The target was the pyridoxamine 5'-phosphate oxidase Alr4036 family FMN-binding domain-containing protein from the Bacteroidota/Chlorobiota group.

Target sequence: MSIPRYTDLDTVHDHVWDALETAAEDPGHPYRQLTFGTVHEETPDLRTVVLRTADAGARALQFHSDRRSRKVAALRENDRIAWHAWDTESLEQIRLYGTATVHVDDDVAAALWESQSPGSLSVYPRPTAPGTPIDEPDDKLDPAVKSDPITDDDVAGGRQYFAAIRTVIDRVEWLHLHPDGHYRARFEYASDEGEATWVVP

Starting minibinder, 84 residues: SKVLDKRSMKRFIKILRKFMPEESAEEIAKLVREPDKLTMEDVLEIMKIVQRLIKENIDKMTNDDIASLIIYARQLYRYAKARQ

Predicted structure:
């Protein structure tokens, strides 16, 4: 199958955000699980997160995390972040840069918690914090989340640990490692209308 | 929360005018210019028309044309779904 090439920056911009919005709705999409970068004391840190929402109009990407995690601690000190996406079939890389807001005890977090299925929330009822050393492999989850079917009541104790992280993007770097020649686009949103340009790959 | 981009809409309409009879293209153009009046059924029909248009014109369309049609049709779908 031939990999398409694009010649219009507006097409590439829409393509990037369409792919992210699709990924937030499709568990099988290559951008459903992305690398998320934070900075702690001038040291970069990376991990895979699940993209939960993407909003092209707001230029926002959102995921959920345990509020006790190192990434949330890092964000309280430095709110600058990056996202990295790679699609092995299309040969595209997307890097996104922006600013994060952590939601834990506010209306935003409450609404996001209530919007999630019990299955999606089953990882939160865990009194032992992420990163705690243990003697053997064990998820340390409350046994109630092992119920079938799992209910809202089974996961309710996890609410205290839930964080939603919303990031607003100020720059996107799109790289296409196309067989017929690599090419790259940059999108910056610092100005009112944003700027788009082709750049050397 | 979902917002439709006017530049994407104009590009979508421009491509329809290039590859469809004028009367048909203008009928769809009127619909997409008033997205608040679109039903989900209207959007699904537009998506079918786009798929057929691409199939029938694949050798004449650029990749940018194809992407623009598919992406905006999907934006209309998301917009209509959010309004239900």
């Amino acid at each position: 199958m031939s990999i398409p090439r694009y010649t219009d920056l507006d097409t590439v911009h829409d393509h990037v955000w369409d792919a992210l919005e699709t990924a937030a709705e499709d568990p099988g999409h290559p951008y459903r699980q992305l690398t998320f970068g934070t900075v702690h004391e001038e040291t970069p840190d990376l991990r895979t997160v699940v993209l939960r929402t993407a909003d092209a109009g707001a230029r926002a990407l959102q995921f959920h995390s345990d509020r006790r995690s190192r990434k949330v601690a890092a964000l309280r000190e430095n709110d600058r972040i990056a996202w990295h996406a790679w699609d092995t079939e299309s040969l595209e890389q997307i890097r996104l840069y922006g600013t994060a807001t952590v939601h834990v005890d506010d209306d935003v977090a409450a609404a996001l918690w209530e919007s999630q299925s019990p299955g999606s929330l089953s990882v939160y009822p865990r009194p032992t914090a992420p990163g705690t050393p243990i003697d053997e492999p064990d998820d340390k989850l409350d046994p109630a989340v092992k119920s079938d079917p799992i209910t809202d009541d089974d996961v309710a104790g996890g609410r205290q640990y839930f964080a939603a992280i919303r990031t607003v993007i100020d720059r996107v770097e799109w790289l296409h490692l196309h067989p017929d020649g690599h090419y790259r686009a940059r999108f910056e949103y610092a100005s009112d209308e944003g700027e788009a340009t082709w750049v050397v790959p | 929360s979902k917002v439709l981009d006017k530049r994407s809409m104009k590009r979508f309409i421009k491509i329809l005018r290039k590859f469809m009879p004028e009367e048909s293209a203008e009928e769809i153009a009127k619909l997409v210019r008033e997205p608040d009046k679109l039903t989900m059924e209207d959007v699904l029909e537009i998506m079918k028309i786009v798929q057929r248009l691409i199939k029938e014109n694949i050798d004449k369309m650029t990749n940018d044309d194809i992407a623009s049609l598919i992406i905006y049709a999907r934006q209309l779908y998301r917009y209509a779904k959010a309004r239900q």

All structures and outcomes described here were computed rather than measured, so they are plausible but untested predictions.

The first design carried p.Arg78Ser, in helix 4 of the binder, and its predicted affinity was far lower than that of the starting sequence, which served as the baseline. Arg78 had formed salt bridges with target Asp18, Glu21 and Glu25, lain against Glu21 and hydrogen-bonded to Thr22. With serine, the binder could not be placed reliably on the target. A short, neutral side chain probably lacked both the reach and the charge to engage this acidic patch.

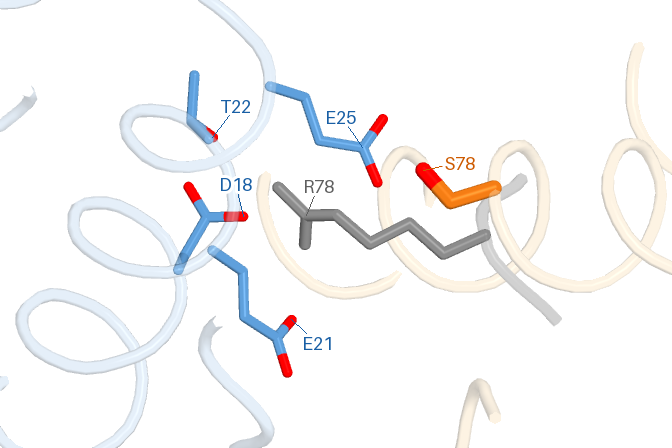
The p.Arg78Ser change beside target Asp18, Glu21, Thr22 and Glu25, with the old side chain in gray, the new one in orange and target residues in blue. Each close-up shows one of several predicted models, with close polar atoms joined by dashes; the description keeps to bonds found in a majority of the models.

The change p.Ile71Arg, also in helix 4, gave much lower predicted affinity. Ile71 had rested against target Asp14, His15 and Asp18, whereas the variant had no well-defined binding mode. Although two aspartates might seem to invite a positive charge, the long arginine side chain may have fitted poorly where the binder lay close against the target helix.

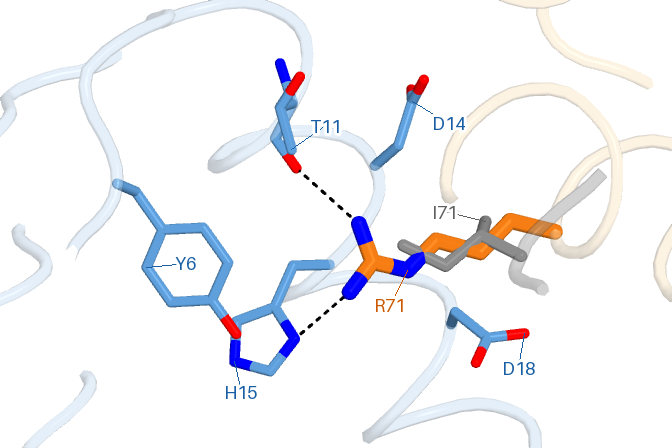
The p.Ile71Arg change with target Tyr6, Thr11, Asp14, His15 and Asp18.

With p.Ile71Leu, predicted affinity was far lower than the baseline's. The packing against target Asp14, His15 and Asp18 gave way to an uncertain placement of the whole binder. Leucine matches isoleucine in size and hydrophobic character but branches one carbon farther from the backbone, which suggested that this site was sensitive to shape.

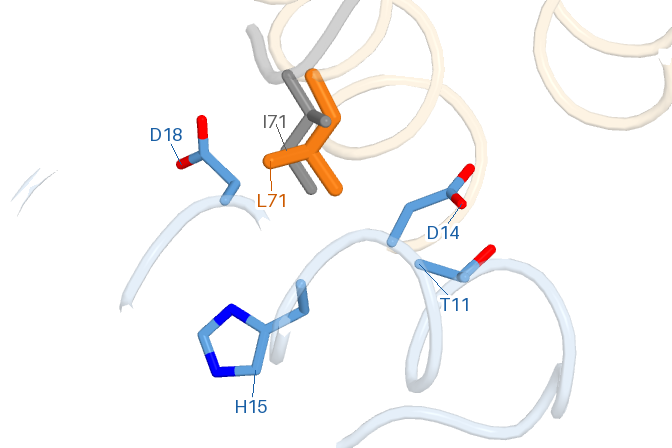
The p.Ile71Leu change near target Thr11, Asp14, His15 and Asp18.

Introducing p.Arg78Asn lowered predicted affinity sharply. No dependable arrangement of the complex emerged once the arginine that engaged target Asp18, Glu21, Thr22 and Glu25 was gone. Asparagine can donate hydrogen bonds, but its short, uncharged side chain was apparently no substitute for a salt-bridging group.

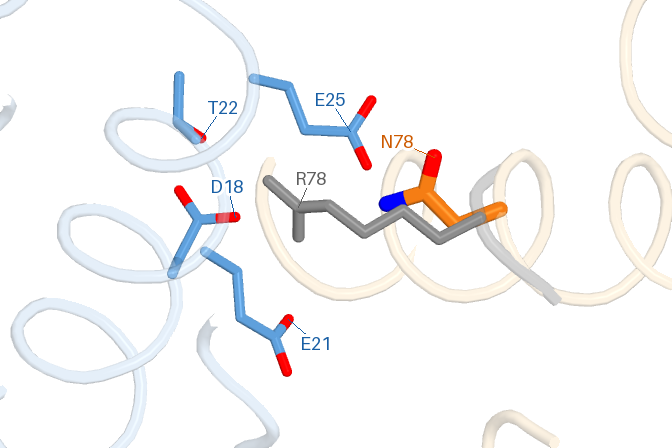
The p.Arg78Asn change facing target Asp18, Glu21, Thr22 and Glu25.

The design bearing p.Gln75Arg, in helix 4, had higher predicted affinity. Gln75 had made no persistent contact, whereas Arg75 lay against target Asp14 and formed a salt bridge with it. Elsewhere, binder Ser1 gained a backbone hydrogen bond to target Asp55, and binder Arg7 a salt bridge with target Asp10. The gain plausibly came from bringing a positive charge to the acidic surface without sacrificing an existing contact. This design became the baseline.

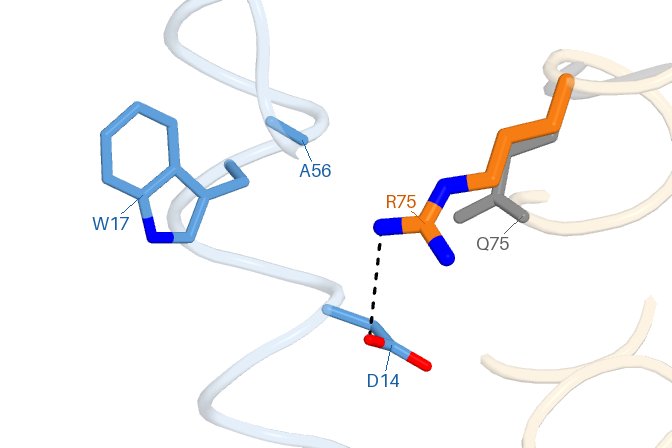
The p.Gln75Arg change with target Asp14, Trp17 and Ala56.

In helix 1, p.Arg11Asp left predicted affinity far lower than that of the new baseline. Arg11 had leaned on target Asp10 and paired with the charges of both Asp10 and Asp14. The variant could not be positioned with confidence, probably because reversing the charge turned attraction into repulsion.

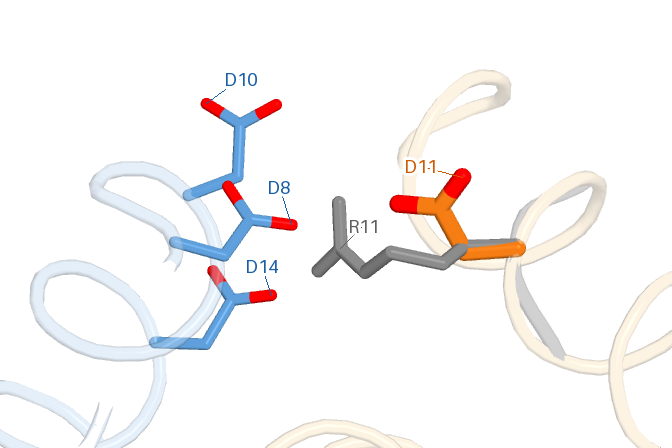
The p.Arg11Asp variant laid onto the earlier design's pose, near target Asp8, Asp10 and Asp14.

Predicted affinity was lower with p.Ile71His. Like isoleucine, histidine contacted target Asp14, His15 and Asp18, and it added a hydrogen bond to His15. Binder Ala67, Ser68 and Arg75 gained contacts with target Tyr6, Thr11 and Glu21, respectively, and binder Asp64 no longer sat near the like charge of target Asp8. These apparently favorable differences did not explain the decline, and Ile71 was kept.

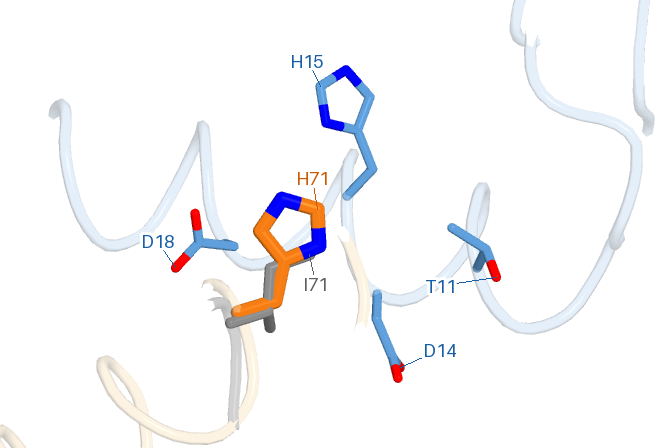
The p.Ile71His change beside target Thr11, Asp14, His15 and Asp18.

The helix 4 change p.Arg74Gly produced much lower predicted affinity. Arg74 had packed against target Asp18 and formed a salt bridge with it, and the glycine variant found no convincing position on the target. Glycine removes the side chain and also tends to destabilize helices, so either effect could have contributed.

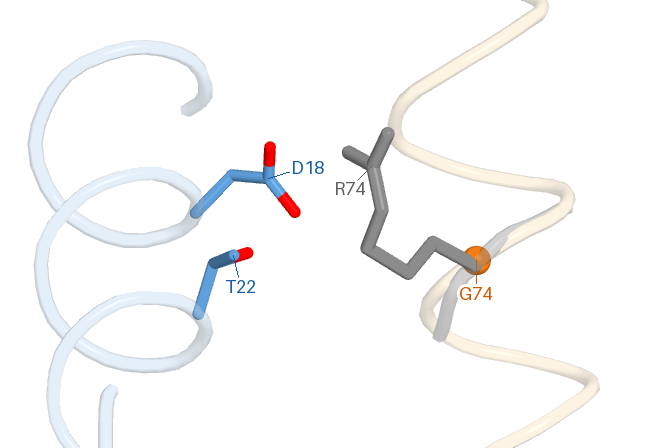
The p.Arg74Gly change with target Asp18 and Thr22.

When p.Arg78Asn was made again, now on the baseline containing Arg75, predicted affinity was lower. Asn78 made no lasting contact in place of arginine's interactions with target Asp18, Glu21, Thr22 and Glu25, although the close approach of binder Asp64 to target Asp8 disappeared. The penalty was milder than before, perhaps because Arg75 helped hold helix 4 in place.

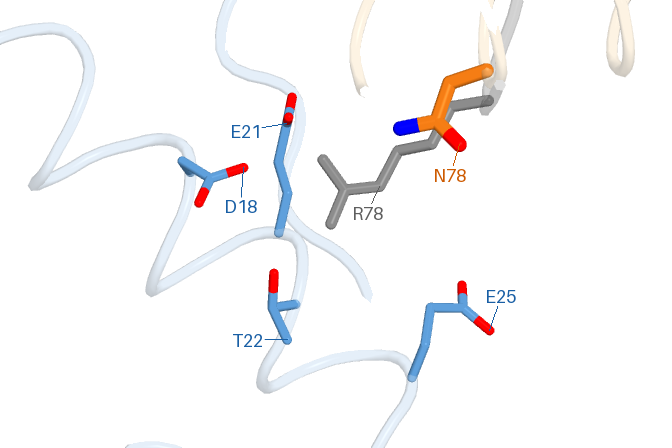
The p.Arg78Asn change in the Arg75 binder, opposite target Asp18, Glu21, Thr22 and Glu25.

Toward the start of helix 4, p.Asn63Asp yielded higher predicted affinity. Asn63 had packed against target Pro4 and Tyr6 and hydrogen-bonded to the backbone of Arg5. Aspartate preserved these contacts and also lay against Arg5. No salt bridge appeared, but placing a negative charge near that target arginine while keeping nearly the same side-chain shape may have helped. The change joined Arg75 in the baseline.

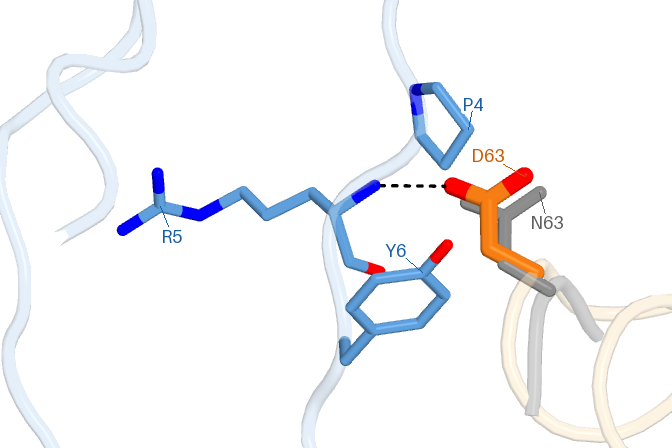
The p.Asn63Asp change alongside target Pro4, Arg5 and Tyr6.

The design with p.Ser8Tyr, in helix 1, had lower predicted affinity. Serine's hydrogen bond to target Asp14 was replaced by packing against Asp10 and Asp14 and by hydrogen bonds to His13 and the Asp10 backbone. Meanwhile, binder Ser1 lost its bond to target Asp55, and binder Arg75 its packing against target Asp14. The bulky ring may have made its own contacts at the expense of the surrounding fit.

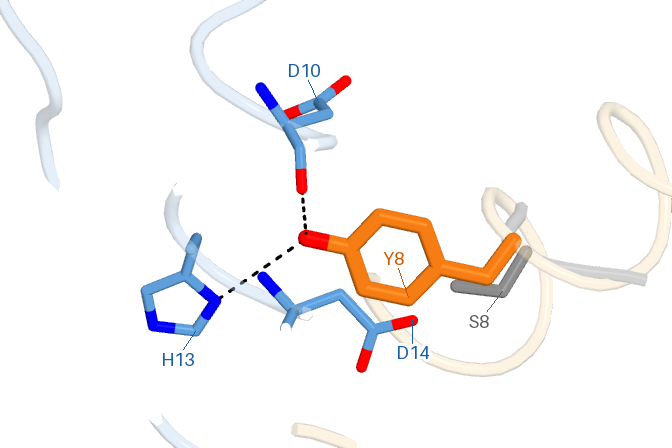
The p.Ser8Tyr change near target Asp10, His13 and Asp14.

After p.Asp64Asn, in helix 4, predicted affinity was essentially unchanged. Asp64 had packed against target Tyr6, Thr7 and Thr11 and hydrogen-bonded to both threonines and to the backbone of Thr7 and Asp8, despite lying near the negative charge of Asp8. Asparagine kept the bonds to Thr7 and rested against Asp8. Relief of repulsion may have offset the lost contacts, and the baseline retained aspartate.

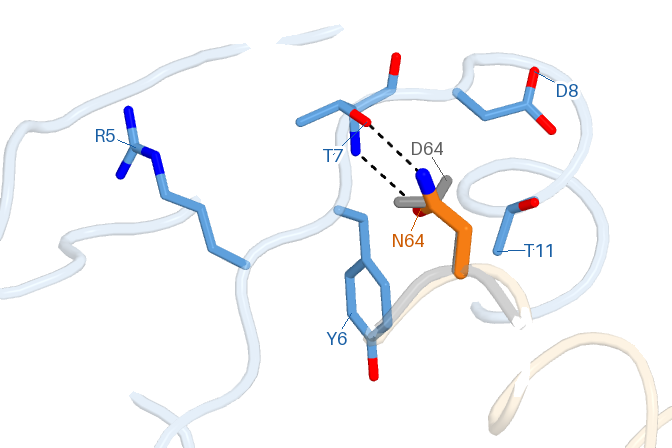
The p.Asp64Asn change with target Arg5, Tyr6, Thr7, Asp8 and Thr11.

The change p.Ile71Val left predicted affinity about the same and was not carried forward. Valine still touched target Asp14 and Asp18 but no longer reached His15. The bond from binder Ser1 to target Asp55 was lost, as was the unfavorable proximity of binder Asp64 to target Asp8. Unlike arginine, leucine and histidine, valine shares isoleucine's branching at the beta carbon. That shape may have been what the site required, although these variants were made on different baselines.

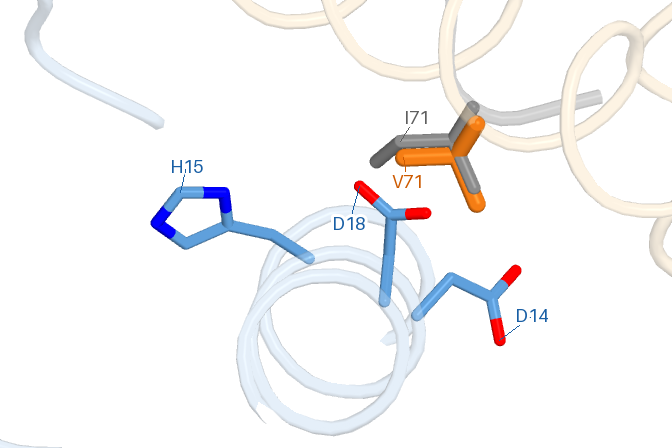
The p.Ile71Val change beside target Asp14, His15 and Asp18.

In helix 3, p.Asp59Glu made no appreciable difference to predicted affinity. Neither residue contacted the target consistently, so lengthening the side chain while preserving its charge presumably left the interface undisturbed. The baseline kept Asp59.

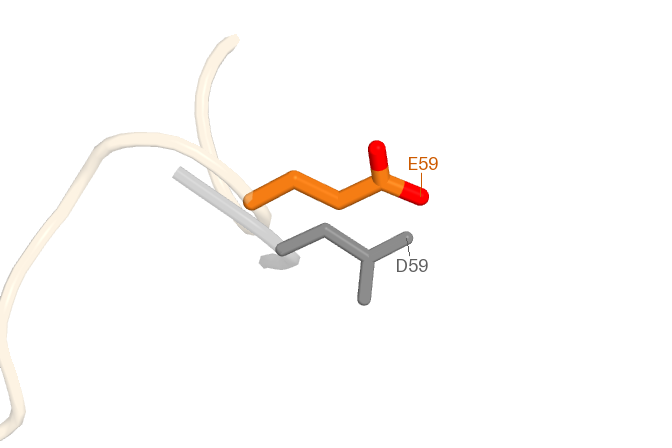
The p.Asp59Glu change, with no target residue close enough to be drawn.

Predicted affinity was far lower for the p.Arg78Tyr design. Tyrosine only grazed target Glu25, whereas arginine had formed salt bridges with Asp18, Glu21 and Glu25 and a hydrogen bond with Thr22. Together with the serine and asparagine results, this suggested that the position needed a positive charge on a long side chain, and that bulk or polarity alone would not do.

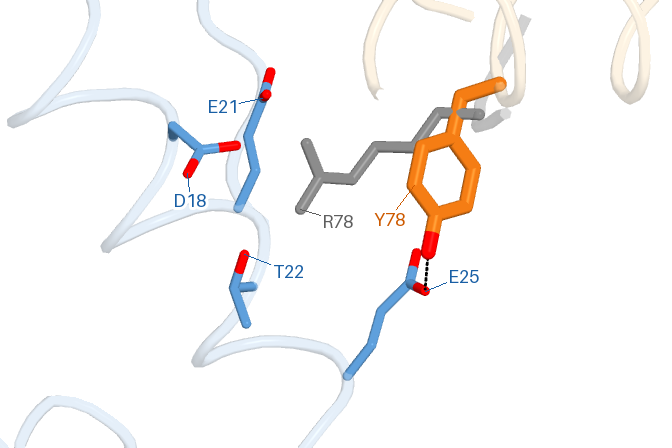
The p.Arg78Tyr change facing target Asp18, Glu21, Thr22 and Glu25.

With p.Leu4Glu, in helix 1, predicted affinity was higher. Leu4 had had no stable partner, but glutamate lay against target His13 and formed a salt bridge with target Arg59. Nearby, binder Ser1 and Arg7 gained hydrogen bonds to the backbones of target Asp192 and Glu193, respectively, and binder Val3 settled against Glu193.

In exchange, binder Ser1 lost its bond to target Asp55, binder Arg75 its packing against target Asp14, and binder Arg78 its salt bridge with target Glu25. Pairing with a basic residue on this largely acidic surface probably anchored the start of helix 1 well enough to outweigh those losses. Glu4 was carried into the baseline.

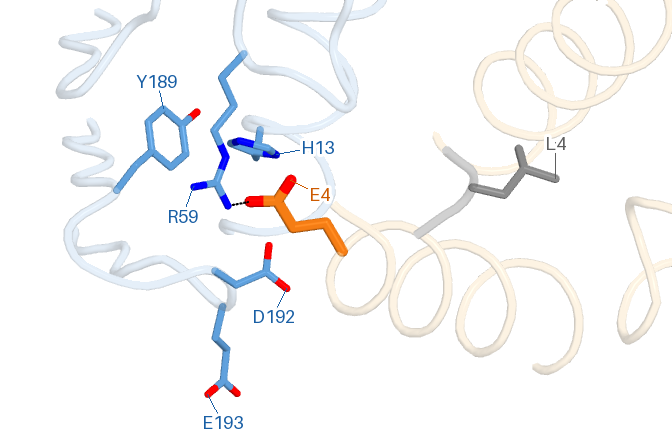
The p.Leu4Glu change, with the old binder laid onto the new pose, near target His13, Arg59, Tyr189, Asp192 and Glu193.

The change p.Asp63Glu resulted in much lower predicted affinity. Glutamate kept the contact with target Pro4 and the hydrogen bond to the Arg5 backbone but lost the packing against Tyr6, while binder Arg78 regained its salt bridge with target Glu25. Since the charge was the same, the extra methylene group probably spoiled a close fit to this target loop, which had accommodated the shorter asparagine and aspartate.

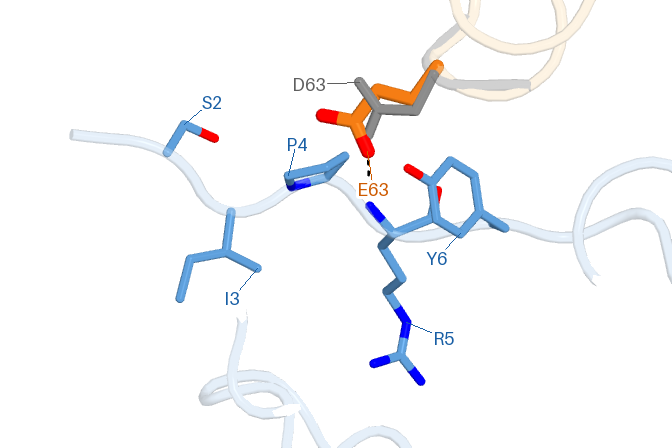
The p.Asp63Glu change alongside target Ser2, Ile3, Pro4, Arg5 and Tyr6.

The best design overall combined p.Leu4Glu + p.Asn63Asp + p.Gln75Arg. Its predicted affinity was far higher than that of the starting binder, and its interface was modelled with confidence.

Final sequence: SKVEDKRSMKRFIKILRKFMPEESAEEIAKLVREPDKLTMEDVLEIMKIVQRLIKENIDKMTDDDIASLIIYARRLYRYAKARQ

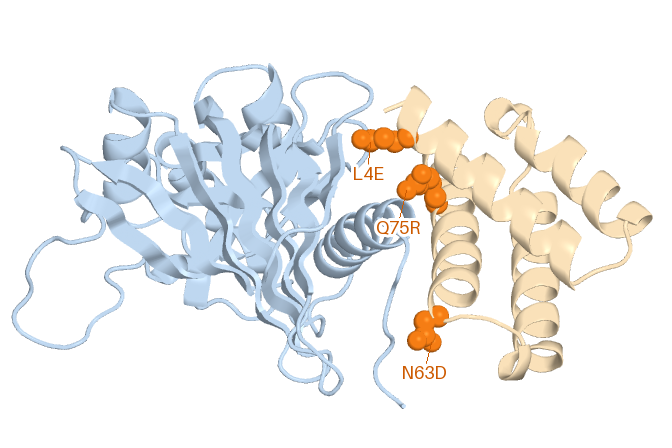
The whole final complex, with the target in pale blue, the binder in pale orange and the side chains that differ from the start as orange spheres.

The predictions favored a binder that met the target's acidic helix with long, positive side chains from helices 1 and 4. Binder Arg11 paired with target Asp10 and Asp14, Arg75 with target Asp14, Arg74 with target Asp18, and Arg78 with target Asp18 and Glu21. Added negative charge was favored where the target offered an arginine, with binder Glu4 against target Arg59 and the short binder Asp63 beside the target loop from Pro4 to Tyr6. Binder position 71 suited a beta-branched hydrophobic residue, either isoleucine or valine. Position 8 did better with a small hydrogen-bonding serine, and position 64 accepted either aspartate or asparagine as a partner for target Thr7.

The changes to avoid in the binder, according to the same predictions, were removing or reversing the charge at positions 11, 74 and 78, placing leucine, histidine or arginine at 71, introducing a bulky ring at 8, and lengthening the side chain at 63. Extra contacts alone did not ensure higher predicted affinity. The gains came with complementary charges placed where the side chain also appeared to fit.